# Editing a nanobody against an SRPBCC family protein

The target was an SRPBCC family protein from Pseudomonadota bacteria. Its binding site spanned several strands and the neighboring loops, mixing charged side chains with small hydrophobic ones and exposed backbone.

Target sequence: MSQQRIDVVQEFRKPVEEVFAYLADHNNLTKVFGIPVKRVRDGQGDVNGVGSVRSMGFAPLAVEETVVGVVQNQSIDYEITRGGGPLKNHHGRLTFTKTASGSRVQWSITFESPLPVVGTVVRQVLKQGLSMGLRKIA

Starting nanobody (VHH): QVQLVESGGGLVQVGGSLRLSCVVSGSISRIYLMGWYRQAPGKRREMVADILGNGSTRYAGSVKGRFTISRDNAKKTSYLQMNNVKPEDTGVYYCRLISGRRYWGQGTQVTVSS

Modelled complex:
């Protein structure tokens, strides 16, 4: 199994609360990734909170991601729970930090691939997508 | 300190039924999500069903209509009722829990025989 890790850091000139609220809303991720993203199950108490699910992409290649942890204005953890093809042990984490001029987001993704070439291609595509997407909304 | 104890696994005939239970013990805060995953030999671990504290459920397409997940919040227990089982349901079934952290059980074997 090929282990892959992505870390993308983006600075924002916006308060951490604003950036967190924007990125926590599943439906806003369409603007980040440029693909269809839709919340398909509400979380308990917070429609975008723990237990909520988003669908990303086009059927039949769409994946579903479930939010598995939230610390308000600090972090969001999620994982693929349906789809994702041969990838294993996928986990994504957004970390939000207040800075002197606004805020910082670190978006980390880890996963395993049975084929190194597939893992590398997926890593590069995701890294570029996250980097460009976060820069676009900065 | 937190332990997830699965029970109810075993051998079941095709078309039969089996009920899995997962009891959470130890000091734990609010349980947001309880769920079941399974792993067949040579396959990756896959989600089967999960349930939120408010009763909202979700199922893998391969088990929808045949399996039912439920939970007893007071007993910190989840149940997976498996009806009309098929050979492809064979595998190790893992209890999962989300309560600030993510927890896995040790798994219980389910074997569907013809």
């Amino acid at each position: 199994m090929s282990q892959q890790r992505i870390d993308v850091v983006q600075e924002f000139r916006k308060p951490v609360e604003e950036v967190f609220a924007y990125l926590a809303d599943h439906n806003n991720l369409t603007k980040v990734f440029g693909i269809p993203v839709k919340r398909v199950r509400d979380g308990q108490g917070d429609v975008n909170g723990v237990g909520s699910v988003r669908s990303m992409g086009f059927a039949p290649l769409a994946v579903e991601e479930t939010v598995v942890g939230v610390v308000q204005n600090q972090s969001i953890d999620y994982e693929i729970t349906r789809g994702g093809g041969p990838l294993k042990n996928h986990h994504g984490r957004l970390t939000f930090t207040k800075t002197a001029s606004g805020s910082r987001v670190q978006w980390s993704i880890t996963f395993e691939s049975p084929l190194p070439v597939v893992g590398t291609v997926v890593r590069q595509v995701l890294k570029q997508g996250l980097s460009m997407g976060l820069r676009k909304i900065a | 300190q937190v332990q997830l104890v699965e029970s109810g696994g075993g051998l079941v005939q095709v078309g039969g039924s089996l009920r899995l239970s997962c009891v959470v013990s130890g000091s734990i805060s609010r349980i947001y999500l309880m769920g079941w995953y399974r792993q067949a030999p040579g396959k990756r671990r896959e989600m089967v069903a999960d349930i939120l504290g408010n009763g909202s459920t979700r199922y893998a397409g391969s088990v929808k209509g045949r399996f039912t997940i439920s939970r007893d919040n007071a007993k910190k227990t989840s149940y997976l009722q498996m009806n009309n089982v098929k050979p492809e349901d064979t595998g190790v079934y893992y209890c999962r829990l989300i309560s600030g952290r993510r927890y896995w059980g040790q798994g219980t074997q389910v074997t569907v025989s013809s």

Nothing here was measured: all structures and effects on binding are a model's predictions. Residues are numbered sequentially along each chain, not by an antibody scheme. Each variant was compared with the parent, meaning the best design up to that point.

At the start, the binder's CDR2 loop lay against target R41, Q44 and E64, while CDR3 reached target V68, E79 and H91. The binder's framework residue R44 hydrogen-bonded to the backbone of the target loop from G83 to L87.

## G53E

With G53E in CDR2, predicted affinity fell sharply. The glycine had made a backbone hydrogen bond to target Q44, and the variant could not be placed reliably on the target. A long, negative side chain may be hard to accommodate at this point in the loop.

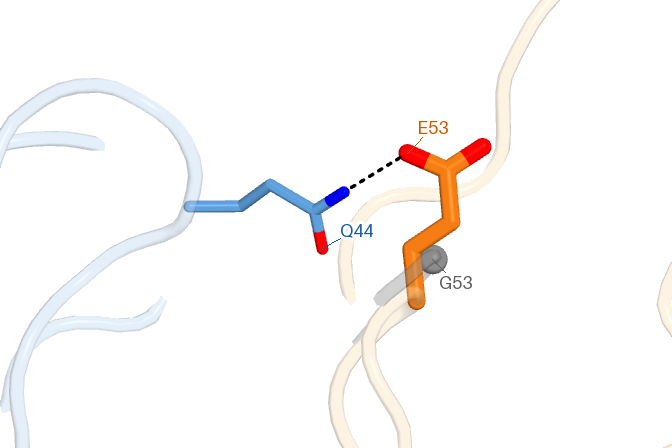
G53E beside target Q44, with the old side chain in gray, the new one in orange and the target in blue. Each close-up shows one of several predicted models, with close polar atoms joined by dashes; the discussion ignores those that don't recur across predictions.

## S56R/R102G

S56R/R102G scored far below the parent. Binder S56 in CDR2 had only grazed target R41, while R102 in CDR3 had rested on target V68 and hydrogen-bonded to H91. No dependable complex emerged. Repulsion from target R41 and the loss of the CDR3 side chain are both plausible causes.

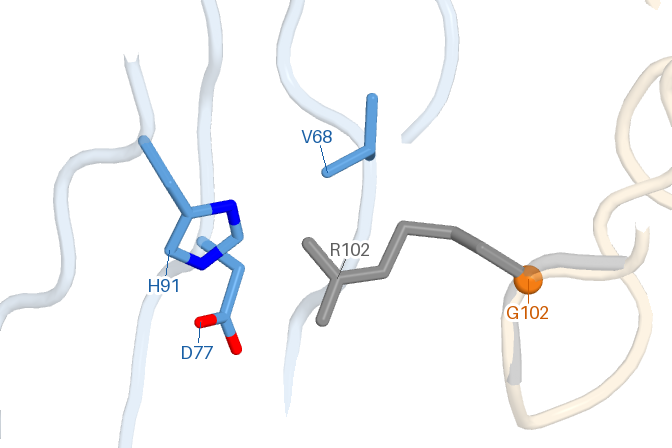
R102G, overlaid on the parent's pose, with target V68, D77 and H91.

## S56M/R58A/R102E

The modelled interaction got much weaker with S56M/R58A/R102E. Binder R58 in CDR2 had formed a salt bridge with target E64 and hydrogen bonds to T66 and T81, which alanine's side chain cannot do. R102E also reversed a charge near target D77. With three edits and an uncertain pose, the blame could not be divided.

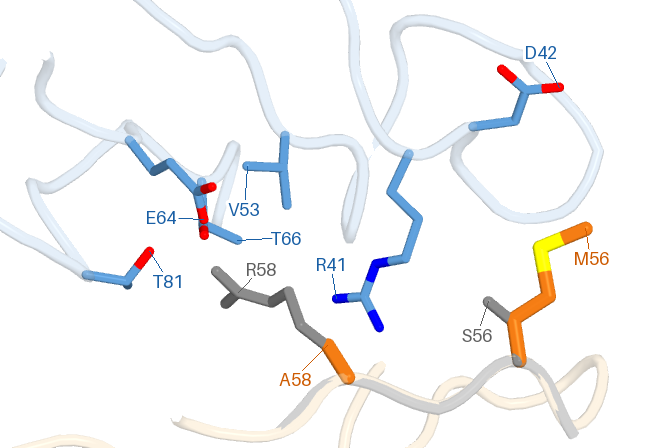
R58A and S56M on the parent's pose, with target R41, V53, E64, T66 and T81.

## I31T/R58H

I31T/R58H was predicted to bind much more tightly and became the parent. Neither residue at CDR1 position 31 held a lasting contact. In CDR2, histidine stayed against target V53 and hydrogen-bonded to E64, giving up arginine's salt bridge and its bonds to the two threonines. Binder S56 gained a backbone hydrogen bond to target R41, while binder R102 lost its bond to target H91.

The old arginine had sat close to target R41, positive beside positive. A shorter, mostly neutral histidine may have eased that repulsion, although neither edit was tested alone.

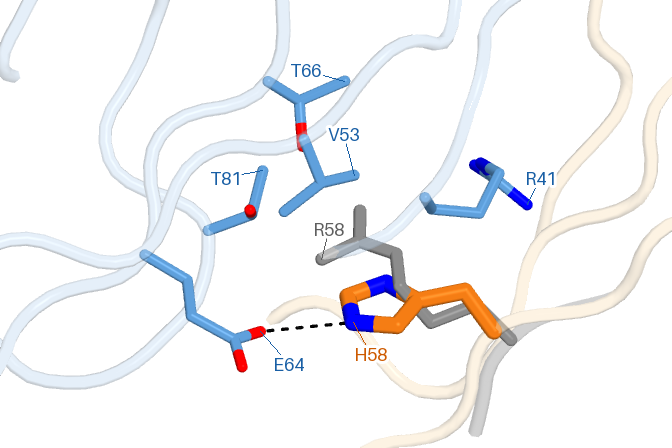
R58H among target R41, V53, E64, T66 and T81.

## L33T/D50E/H58Y

Predicted affinity fell steeply for L33T/D50E/H58Y. Binder L33 in CDR1 had only brushed the target, but D50 in CDR2 had formed a salt bridge with target R41. Glutamate keeps that charge with a longer reach, and tyrosine is bulkier than histidine, so together they may have crowded the site. The variant's placement was too uncertain to check this.

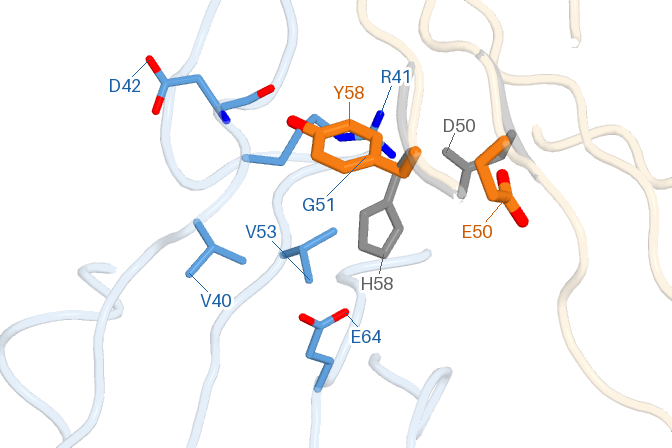
H58Y and D50E on the parent's pose, near target R41, V53 and E64.

## R102M

R102M in CDR3 scored below the parent. Methionine still lay against target V68, and the binder even added a hydrogen bond from Y37 to target E79 and contact between H58 and target R41. These contacts do not explain the decline. Arginine's positive charge may matter here, given the nearby target D77.

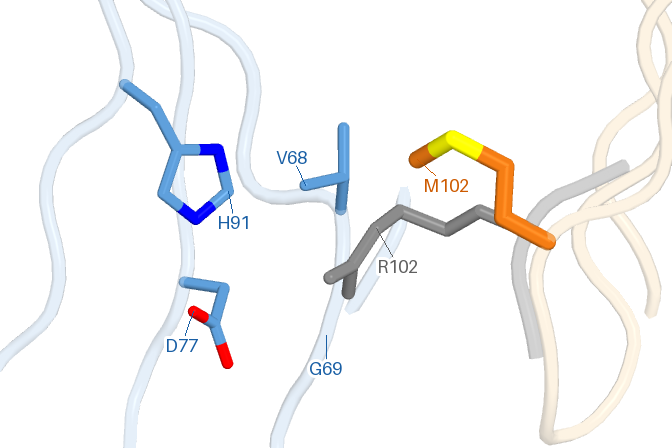
R102M with target V68, G69, D77 and H91.

## D50E/H58E

D50E/H58E was predicted to bind far more weakly. It altered the CDR2 partners of both target R41 and E64, leaving no trustworthy pose. Binder H58 had hydrogen-bonded to target E64, which a glutamate would probably repel. The longer acid at position 50 may also have contributed.

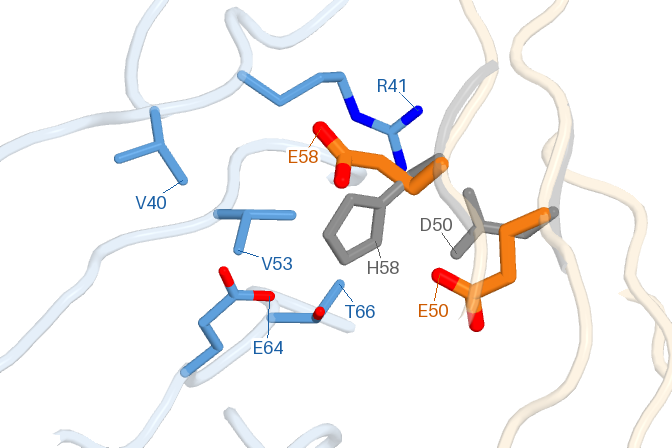
H58E and D50E overlaid on the parent's pose, with target R41, V53, E64 and T66.

## L52I/R102N

L52I/R102N made the modelled interaction much weaker. In CDR2, isoleucine kept leucine's contact with target R41 but lost G43, perhaps because it branches closer to the backbone. In CDR3, the short asparagine hardly reached target V68. Farther away, binder R44 gained a salt bridge with target E112 but let go of G83, L87 and K88, suggesting a wider shift in the interface.

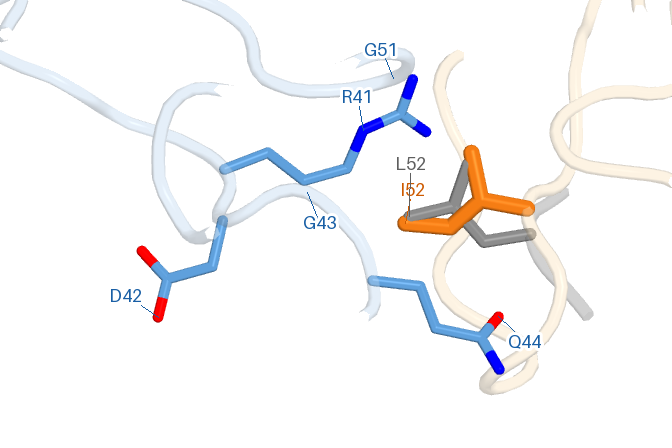
L52I beside target R41, G43, Q44 and G51.

## R102Y

The single edit R102Y scored far below the parent. Tyrosine kept the contact with target V68 and added H91, so lost packing was not the explanation. As with methionine, the result suggests that covering the valine cannot make up for losing arginine's charge.

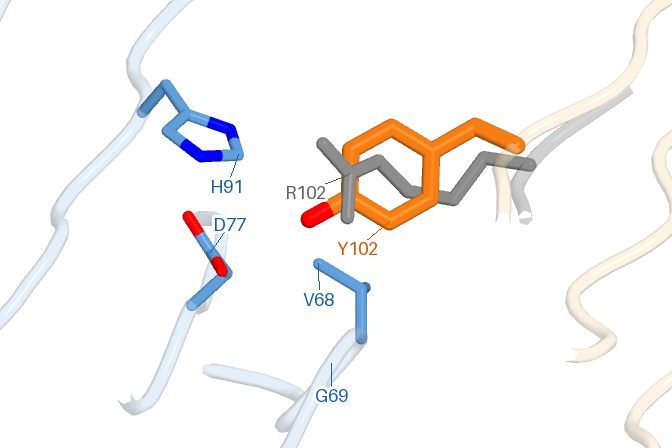
R102Y with target V68, G69, D77 and H91.

## Y32N

Predicted affinity rose with Y32N in CDR1, and the edit was carried forward. The tyrosine had touched target V50 in the starting design but had no steady contact in the parent, and neither did asparagine. Binder I98 in CDR3 now settled against target V50. Removing the ring may have made room, an indirect effect at most.

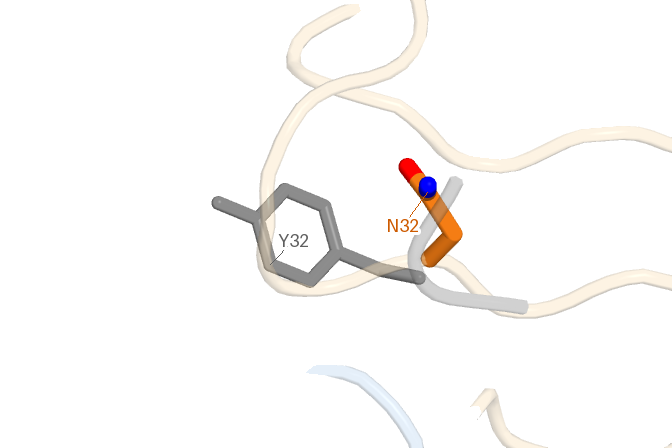
Y32N, with no target residue close enough to draw.

## G53R/S56L

G53R/S56L was predicted to bind much more weakly than the new parent. Both CDR2 positions kept their backbone hydrogen bonds, to target Q44 and R41 respectively. The losses appeared in CDR3: binder I98 left target V50, and binder R102 traded target V68 and a salt bridge with D77 for one with E79. The larger side chains may have tilted the binder.

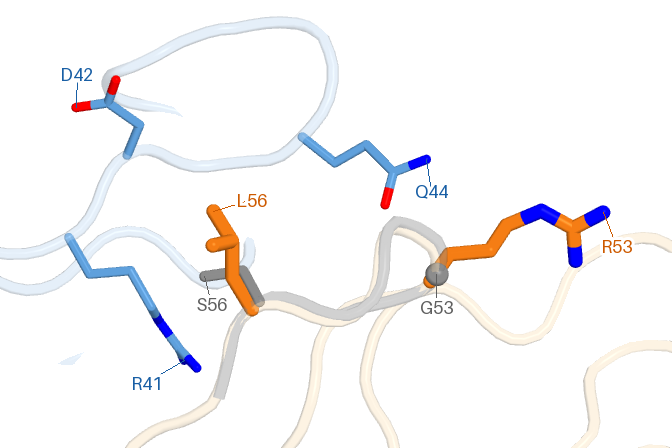
S56L and G53R alongside target R41, D42 and Q44.

## G53Y/S56P/H58R

With G53Y/S56P/H58R, predicted affinity fell a long way. No convincing arrangement was found for this variant. Proline lacks a backbone amide hydrogen and restricts loop shape, so it may have disrupted the bond from binder position 56 to target R41. The returning arginine could have revived the repulsion with R41, and tyrosine added bulk beside target Q44.

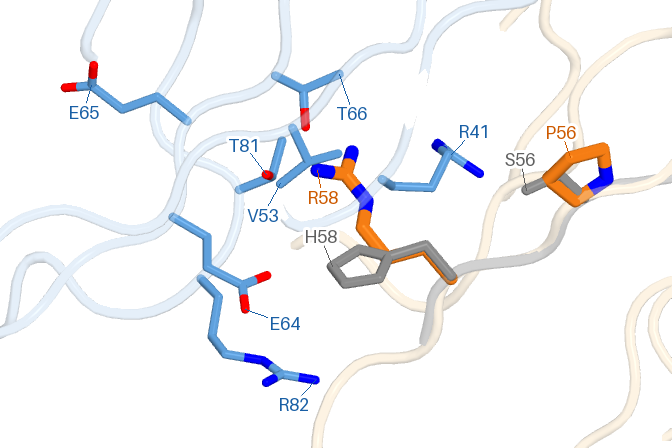
H58R and S56P on the parent's pose, with target R41, V53, E64, T66 and T81.

## L33Y/G53N

The modelled interaction got weaker with L33Y/G53N. Tyrosine in CDR1 sat against target G51 as leucine had, and asparagine in CDR2 preserved the backbone bond to target Q44. The unchanged contacts leave this result unexplained.

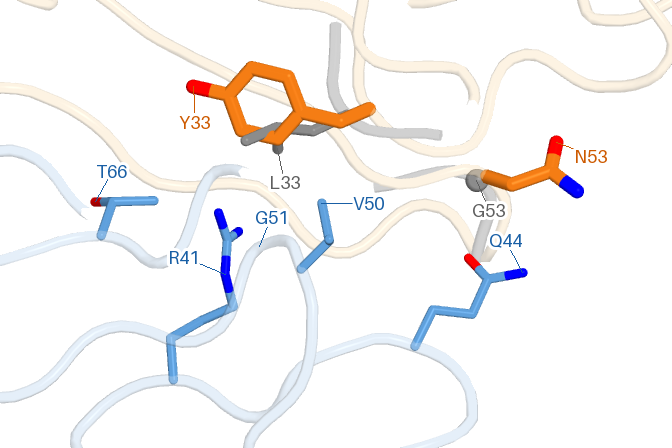
L33Y and G53N with target R41, Q44, V50, G51 and T66.

## D50F/R96P

D50F/R96P scored far below the parent. It removed two salt bridges, from binder D50 to target R41 and from binder R96 in CDR3 to target E79, and the binding geometry became uncertain. Losing both charge pairs is a likely cause, though proline may also have distorted the base of CDR3.

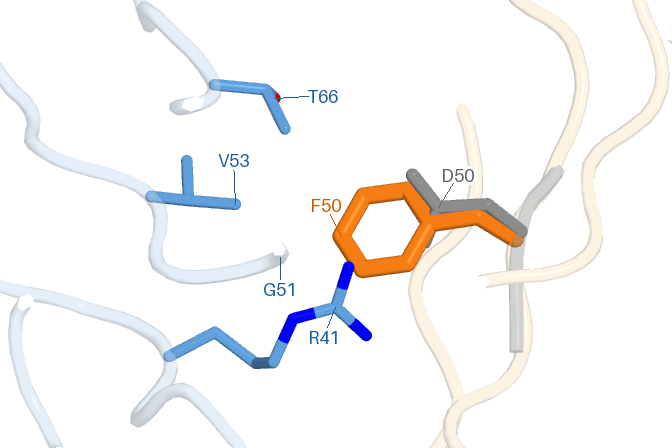
D50F overlaid on the parent's pose, near target R41, G51, V53 and T66.

## G53P/S56D/Y59G

G53P/S56D/Y59G, all in CDR2, was predicted to bind more tightly and was kept. Proline exchanged glycine's backbone bond to target Q44 for packing against it, while binder N54 gained a hydrogen bond to that glutamine. Aspartate kept the backbone bond to target R41 and also lay against it. Glycine at 59 retained the backbone bond to target R82, which needs no side chain.

Proline may have steadied the loop, and a negative charge should suit the surroundings of target R41, but no edit can be credited separately.

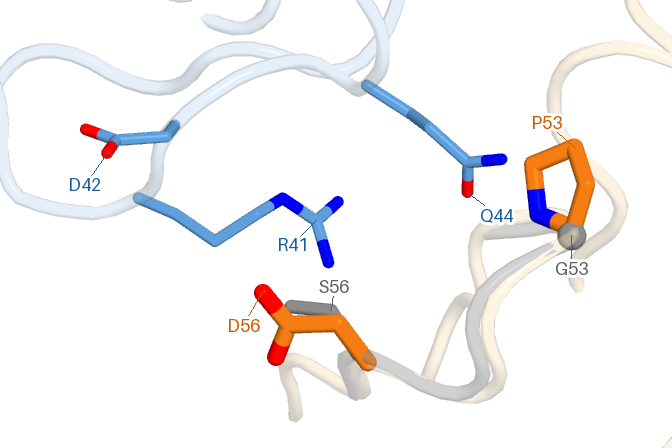
S56D and G53P beside target R41, D42 and Q44.

## The resulting design

The best design carried I31T/Y32N/G53P/S56D/R58H/Y59G. It scored far above the start, and its interface was predicted with confidence.

Final sequence: QVQLVESGGGLVQVGGSLRLSCVVSGSISRTNLMGWYRQAPGKRREMVADILPNGDTHGAGSVKGRFTISRDNAKKTSYLQMNNVKPEDTGVYYCRLISGRRYWGQGTQVTVSS

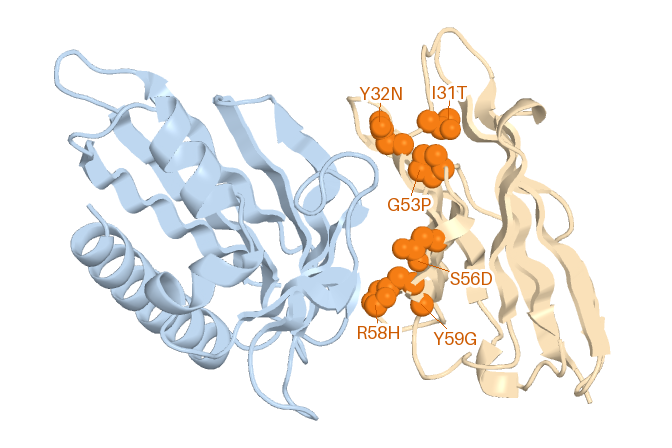
The whole final complex, with the target in pale blue, the binder in pale orange and side chains that differ from the start as orange spheres.

## What this target wants from a binder

The predictions favored a CDR2 built around target R41: D50 for the salt bridge, leucine at 52 for packing, and a small polar or acidic residue at 56 with its backbone free to bond. The best designs had histidine at 58, meeting target V53 and E64 without a full positive charge beside R41. At binder position 53, next to target Q44, they had glycine or proline. Every variant with another residue there scored lower, though only glutamate was tested alone.

In CDR3, the predictions favored arginine at 102, which could both cover target V68 and pair with D77. Binder R96 paired with target E79, and hydrophobic I98 covered target V50 and V68, a fit that appeared with the smaller asparagine at binder position 32. Framework R44, never edited, held the target's glycine-rich loop.

The predictions argued against replacing binder R102, disturbing the salt bridges, or placing like charges beside target R41 or E64, although the last two lessons rest on combined edits. Extra contacts alone did not reliably raise predicted affinity.